User: A lone tyrosine stands out on a helical, heavily charged surface of an archaeal zinc-finger domain-containing protein. What makes a nanobody suit this target?

Target: MSQREELEKLAKACEECSGKDTASLDEHLEKCPVCREYKMKAEKINQMMEAVHMLASKPDEERRKILSARMEQFASMPEDKRITAISDMLDSIAELSEEDRIKIAKTRTDIITSLPEQKKEVLMGTLKKVIAGWTHDRKMMEKQAVMAATQDYFILKRMIVRMMFKNMLE

Starting nanobody: EVQLVESGGGLVQTGGSLRLSCTASGSFVLFSRMGWYRQVPGTQYELVAGISLRGITNYEDSVKGRFTISRDNAKNTLYLQMNSLKPEDTGMYYCAGRAFGDTKPSWGQGTQVTVSS

Folding the sequences together gives this model.
């Protein structure tokens, strides 16, 4: 379904707007601030989805560079904004194929193992808070992605990284 | 501020079915993730089912195969179909949603589900 078709359905369902006889979607969006704000948020979500699809499609080195910069930004945020940003990104990644989720998880674990300990603790601490509200089924999906992402690590590195995630995914 | 309103709770016998609904007032808030939570008396809140914007679902083991979560984005409505109900499913059921960019989820006031023997 195109974004325009979705917006038309939402405009028809808009209680404030369905009682008004507008000729077109564009006229409706000009007159209704509620539907205009919804459109802006839907566009932001679509942009995030395009970004995570593109991230998964990039060569490994380029994906690492992009994700590393993003994780540095996350580590520098106040905690409440960091929780929101990580939740948004993880919700978007969850919409990807299993193969693409594993590619991103591999790059993420590679970056985490190379971060200074203080940044690692900040990011993992936030991730623990985000995951705490997940169902068991969603936690198992993430656990499987981490297992696949770390499969080719040296034994000691693999054990350390898997232990880091095991405590929050139980 | 968005207000979530649950309906569809009630008293049902073991093995019965209920369908819960949750509708957002103010209508066009787009939730990136929505879910149904329950509080069984004497326990903490538990997320029993979650659903993504595009309809990807996740369930707790105790309800998997019996409960089905779904959403209608155009109506800004969340559903929980509950089949093969057991007395341990008794509790207050809340819908909750988090919009992109928000720190805190929006919560409903809850609807009571009581499953008798």
């Amino acid at each position: 379904m195109s974004q325009r078709e979705e917006l038309e359905k939402l405009a028809k369902a808009c209680e404030e707007c369905s009682g008004k006889d507008t000729a077109s979607l564009d006229e409706h969006l000009e007159k209704c601030p509620v539907c205009r704000e919804y459109k802006m948020k839907a566009e932001k979500i679509n942009q995030m989805m395009e970004a995570v699809h593109m991230l998964a499609s990039k060569p490994d080195e380029e994906r690492r560079k992009i994700l590393s910069a993003r994780m540095e930004q996350f580590a520098s945020m106040p905690e409440d904004k960091r929780i929101t940003a990580i939740s948004d990104m993880l919700d978007s990644i969850a919409e990807l194929s299993e193969e693409d989720r594993i590619k991103i998880a591999k790059t993420r674990t590679d970056i985490i193992t190379s971060l200074p300990e203080q940044k690692k603790e900040v990011l993992m601490g936030t991730l623990k808070k985000v995951i705490a509200g997940w169902t068991h089924d969603r936690k198992m999906m993430e656990k499987q992605a981490v297992m696949a992402a770390t499969q080719d690590y040296f034994i000691l590195k693999r054990m350390i990284v898997r232990m880091m995630f095991k405590n929050m995914l139980e | 501020e968005v207000q979530l309103v649950e309906s569809g709770g009630g008293l049902v016998q073991t093995g019965g079915s209920l369908r819960l609904s949750c509708t957002a007032s103010g209508s066009f808030v787009l939730f990136s993730r929505m879910g149904w939570y329950r509080q069984v008396p004497g326990t903490q809140y538990e997320l029993v089912a979650g659903i993504s914007l595009r309809g990807i679902t996740n369930y707790e083991d105790s309800v998997k195969g019996r409960f089905t979560i779904s959403r209608d984005n155009a109506k800004n409505t969340l559903y929980l179909q509950m089949n093969s109900l057991k007395p341990e499913d008794t509790g207050m059921y809340y819908c909750a949603g988090r919009a992109f960019g928000d720190t805190k989820p929006s919560w409903g006031q809850g609807t009571q589900v009581t499953v008798s023997s």

Advisor: The structures and shifts in binding described here all come from computation, with nothing measured. The starting nanobody has no reliably modelled position on the target. Residues are numbered sequentially along each chain, without an antibody scheme. Each candidate is compared with the template, the best design so far.

User: What does Leu30→Phe + Asn58→Arg do?

Advisor: It is predicted to weaken binding. The changes enlarge a CDR1 side chain and add charge to CDR2, but neither version docks convincingly, so contacts offer no explanation.

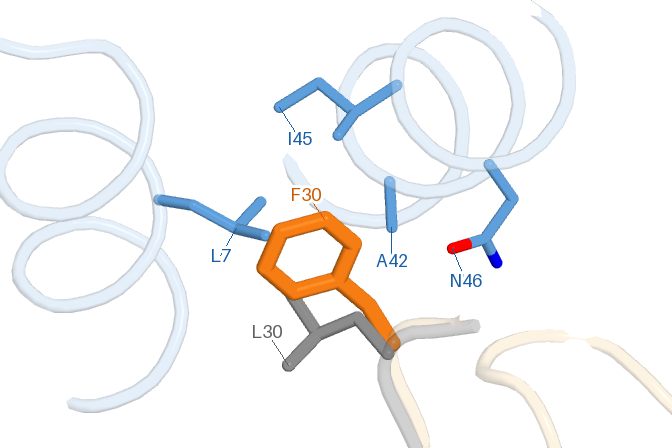
Leu30→Phe near target Ala42, Ile45 and Asn46, with the old side chain gray, the new one orange and target residues blue. Here and below, any dashes link polar atoms that lie close in one sampled model; the text goes by what most predictions agree on, which may be fewer bonds.

User: And Phe28→Ser + Arg98→Glu?

Advisor: This candidate is predicted to bind more weakly. It removes a CDR1 ring and reverses a CDR3 charge, again without a dependable pose to interpret.

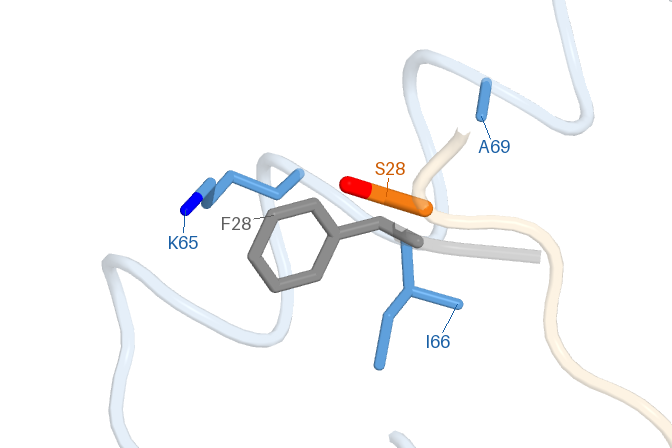
Phe28→Ser near target Lys65, Ile66 and Ala69.

User: What about Leu30→Pro + Leu53→Arg?

Advisor: The pair is predicted to boost binding and becomes the template. A defined pose emerges, with CDR1's Pro30 against target Tyr38, Lys41 and Ala42. In CDR2, Arg53 forms a salt bridge with target Glu6, hydrogen-bonds to Tyr38 and lies along Ile45. Proline may steady its loop, while arginine offers both a charged tip and a greasy stem. Their separate contributions are unknown.

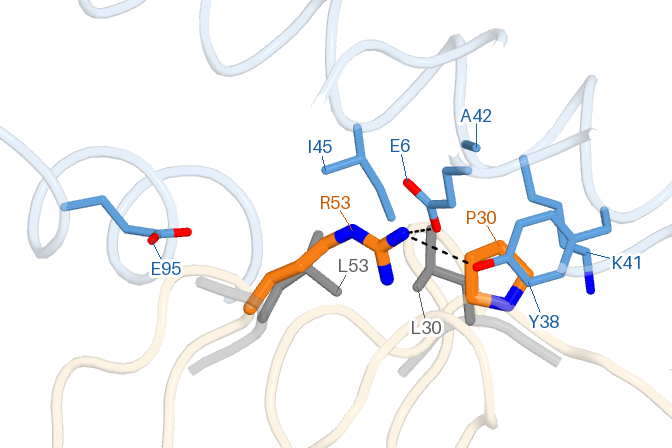
Leu30→Pro + Leu53→Arg among target Glu6, Tyr38, Lys41, Ala42 and Ile45.

User: How does Ser27→Gln + Arg53→Glu fare?

Advisor: It is predicted to diminish binding sharply, and the pose becomes uncertain. CDR1's Ser27 only grazes target Val34, whereas Arg53 pairs with target Glu6. Placing one acid opposite another is the likelier problem, though the glutamine may contribute.

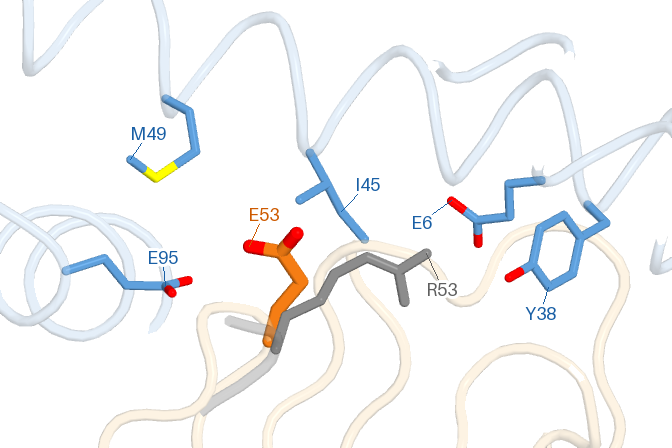
Arg53→Glu near target Glu6, Tyr38 and Glu95.

User: And Phe100→Ala + Gly101→Ala in CDR3?

Advisor: Much weaker binding is predicted, with no settled pose. The template's Phe100 rests on target Lys44, Ile45, Met48 and Asp88, and its Gly101 backbone hydrogen-bonds to Asp88. Lost packing or lost glycine flexibility could be responsible.

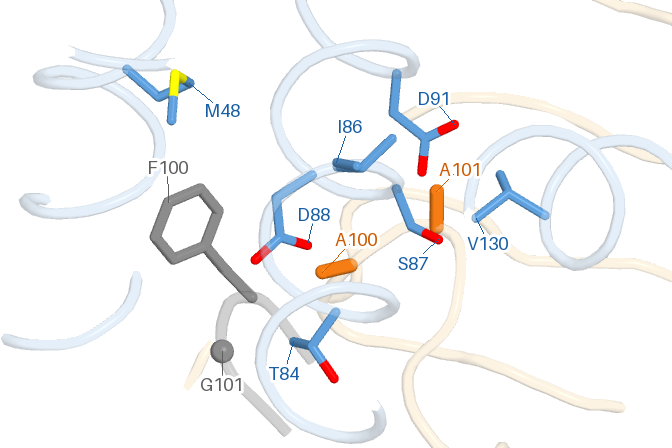
Phe100→Ala + Gly101→Ala near target Met48, Thr84 and Asp88.

User: What happens with Ser32→Phe?

Advisor: This change is predicted to strengthen binding greatly and is carried forward. In CDR1, serine scarcely reaches target Ile45, Asp88 and Asp91, while phenylalanine packs against them, probably filling an empty space. The pose shifts too. Binder Tyr37 gains contact with target Thr135 and a hydrogen bond to Asp137, and binder Arg33 moves away from the like-charged target Arg138.

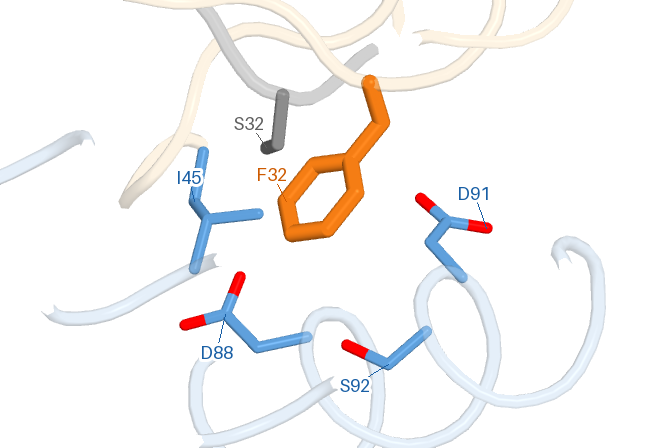
Ser32→Phe beside target Ile45, Asp88 and Asp91.

User: What about Phe100→Tyr + Gly101→Asn?

Advisor: The candidate is predicted to bind far more weakly and cannot be placed reliably. The template's Phe100 lies against target Lys41, Lys44, Ile45 and Asp88, with Gly101 brushing Thr84 and Asp88. An added hydroxyl or a side chain replacing glycine might crowd this patch.

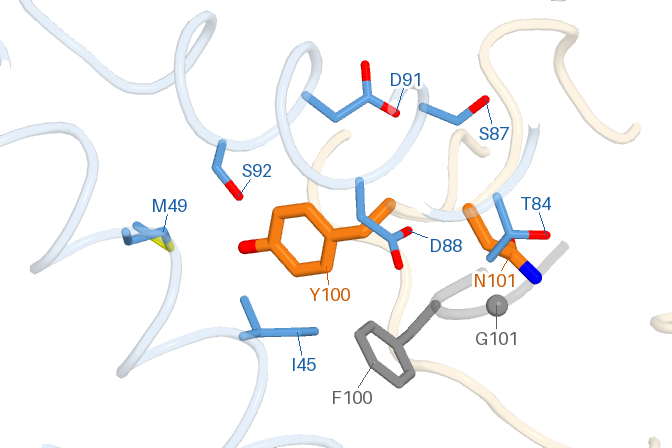
Phe100→Tyr + Gly101→Asn near target Ile45, Thr84 and Asp88.

User: And Ser52→Thr + Phe100→Pro?

Advisor: Predicted binding is essentially unchanged, so the template stays. In CDR2, Thr52 replaces serine's hydrogen bond to target Glu95 with packing. Pro100 keeps target Lys41 and Ile45 but loses Lys44 and Asp88. A new salt bridge from binder Arg33 to target Asp137 and a backbone hydrogen bond from Gly101 to target Asp88 may compensate. An aromatic ring at 100 therefore seems dispensable in this setting.

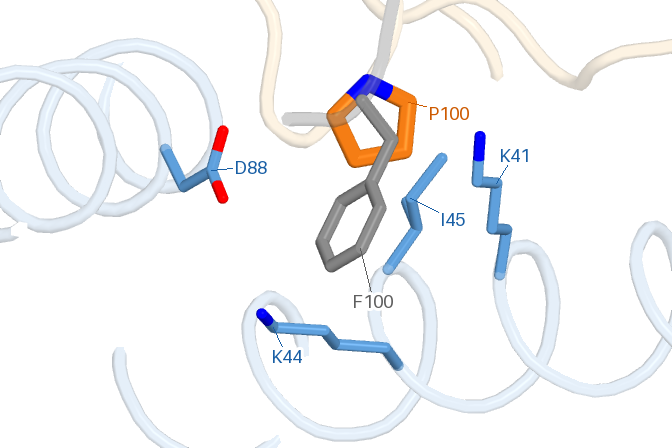
Phe100→Pro beside target Lys41, Lys44, Ile45 and Asp88.

User: How does Val29→Ala + Phe100→Ser do?

Advisor: It is predicted to weaken binding severely, leaving no trustworthy pose. CDR1's Val29 only skims target Tyr38 and Lys41, but may support its loop. Serine at 100 offers neither phenylalanine's nonpolar surface nor proline's rigidity, so either change could matter.

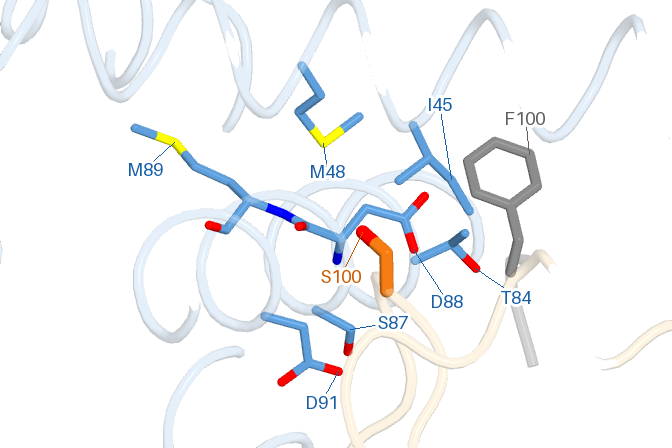
Phe100→Ser near target Ile45, Met48 and Asp88.

User: What about Arg98→Asn + Phe100→Tyr?

Advisor: A large drop in binding is predicted, and the docking becomes unclear. The template's Arg98 forms salt bridges with target Asp88 and Asp91 and hydrogen-bonds to the Ser87 backbone. Shorter, neutral asparagine cannot supply that charge pairing. However, Tyr100 also appears in an earlier weakened candidate and may share responsibility.

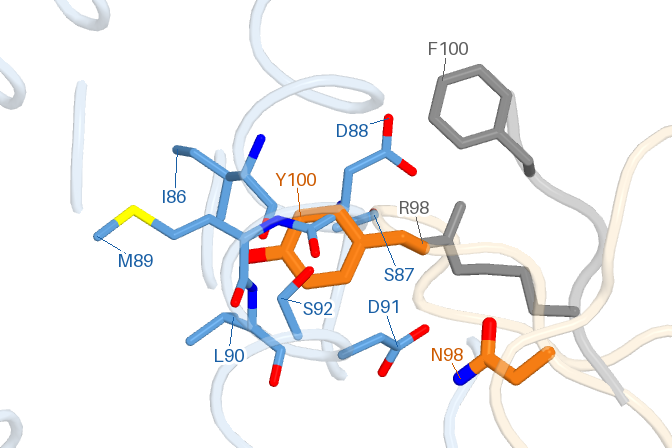
Arg98→Asn + Phe100→Tyr near target Ser87, Asp88 and Asp91.

User: And Arg53→Leu + Pro105→Asp?

Advisor: Together they are predicted to diminish binding. Leu53 retains the backbone hydrogen bond to target Glu95 but gives up arginine's Glu6 salt bridge and Ile45 packing. In CDR3, Pro105 sits against target Gly133, whereas aspartate only brushes Gly133 and Thr135. New hydrogen bonds elsewhere in CDR3 apparently fail to offset the losses.

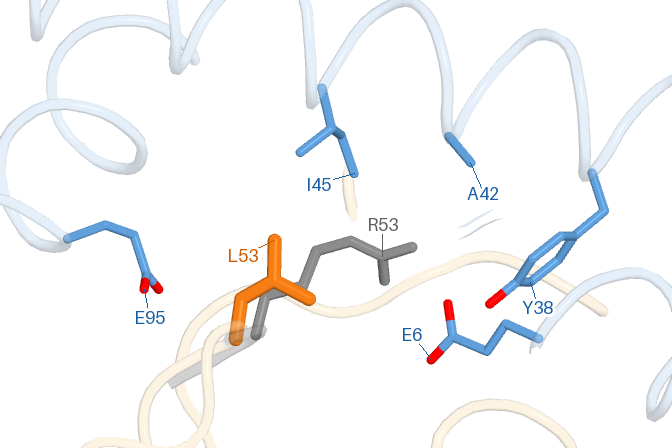
Arg53→Leu near target Glu6, Ile45 and Glu95.

User: What does Pro105→Val do alone?

Advisor: Predicted binding stays about level, and the template is kept. Valine swaps proline's packing on target Gly133 for glancing contact with Gly133 and Thr135, while binder Gly101 gains a backbone hydrogen bond to target Asp88. This tolerance suggests that losing Arg53 matters more in the previous candidate, although aspartate could carry its own cost.

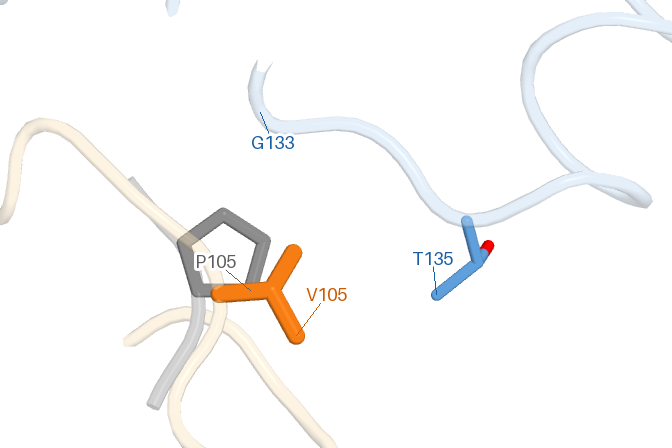
Pro105→Val beside target Gly133 and Thr135.

User: How about Val29→Tyr + Pro30→Val?

Advisor: This version is predicted to bind more weakly. Tyr29 reaches further than valine, contacting target Glu6 and Ala42 and hydrogen-bonding to Asn46. Yet Val30 lacks proline's contacts with target Ala42 and Ile45, and the pose shifts, taking binder Phe28 off target Leu10, Val34 and Tyr38. That lost hydrophobic packing plausibly outweighs the gains.

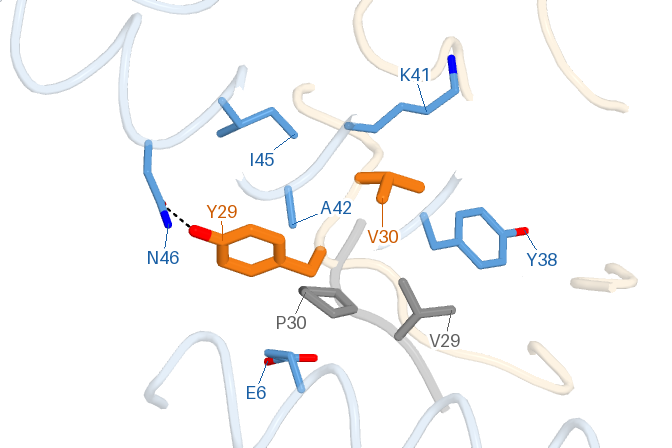
Val29→Tyr + Pro30→Val among target Glu6, Tyr38, Ala42 and Asn46.

User: And Ile56→Arg + Asn58→Arg?

Advisor: These CDR2 changes are predicted to strengthen binding and enter the template. Neither original residue contacts the target consistently. Arg56 just grazes target Glu95 and Leu96, and Arg58 has no lasting partner. Salt bridges appear elsewhere, from binder Arg33 to target Asp137 and from binder Asp72 to target Lys9. Added positive charge may suit the nearby acids, but direct contacts explain little.

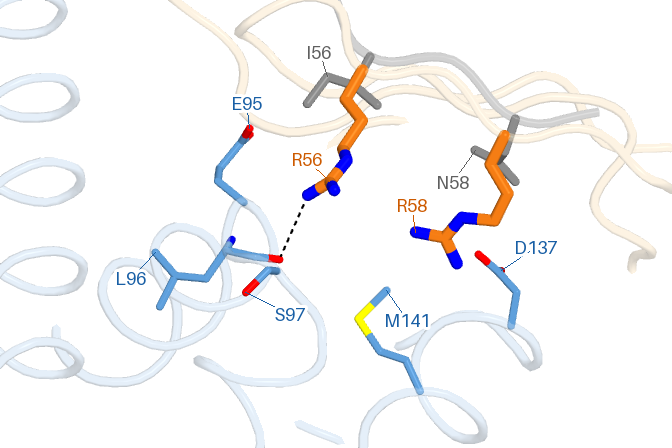
Ile56→Arg + Asn58→Arg near target Glu95, Leu96 and Asp137.

User: What about Val29→Ala + Phe100→Leu?

Advisor: It is predicted to bind much more weakly, without a clear pose. Leucine is hydrophobic but may not reproduce the ring's fit against target Lys41, Lys44, Ile45, Met48 and Asp88. Alanine also trims Val29, which lightly touches target Tyr38 and Lys41. Both candidates with Ala29 fare poorly, so leucine cannot be singled out.

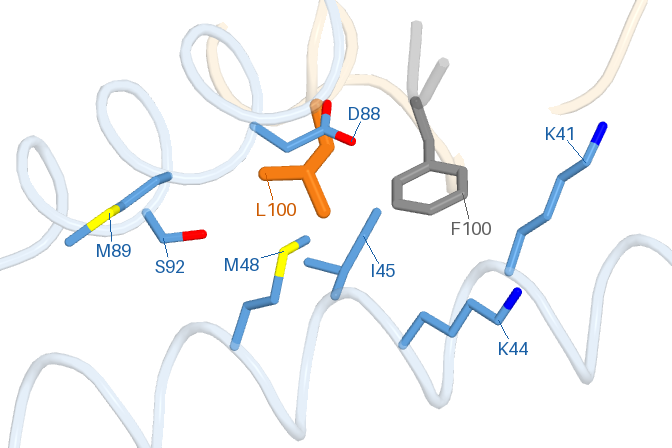
Phe100→Leu near target Lys41, Lys44, Ile45 and Met48.

User: Which design comes out best, and what does this target want?

Advisor: The best carries Leu30→Pro + Ser32→Phe + Leu53→Arg + Ile56→Arg + Asn58→Arg. It has a confidently modelled interface and is predicted to bind far more tightly than the start.

Final nanobody: EVQLVESGGGLVQTGGSLRLSCTASGSFVPFFRMGWYRQVPGTQYELVAGISRRGRTRYEDSVKGRFTISRDNAKNTLYLQMNSLKPEDTGMYYCAGRAFGDTKPSWGQGTQVTVSS

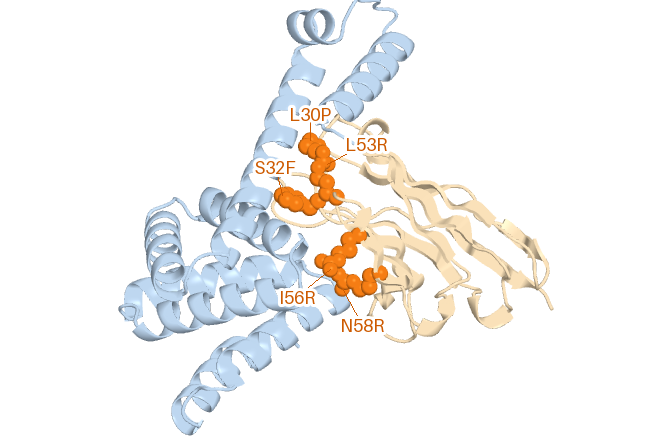
The whole complex, with the target pale blue, the nanobody pale orange and changed side chains as orange spheres.

The predictions favor nonpolar rings around target Tyr38 and Ile45: binder Phe28, Pro30, Phe32 and Phe100. Phe32 has the clearest individual support. Around that core, they favor arginines facing acids, with binder Arg53 meeting target Glu6, Arg98 meeting Asp88 and Asp91, and Arg33 meeting Asp137. Arginines at 56 and 58 help as a pair, while framework Tyr37 and Asp72 add polar contacts.

Valine is tolerated at binder position 105, as is proline at 100 alongside Thr52. On the evidence of paired changes, the predictions discourage removing the positive charge at 53 or 98, replacing Gly101, altering Val29 or Pro30, and putting alanine, serine, leucine or tyrosine at 100.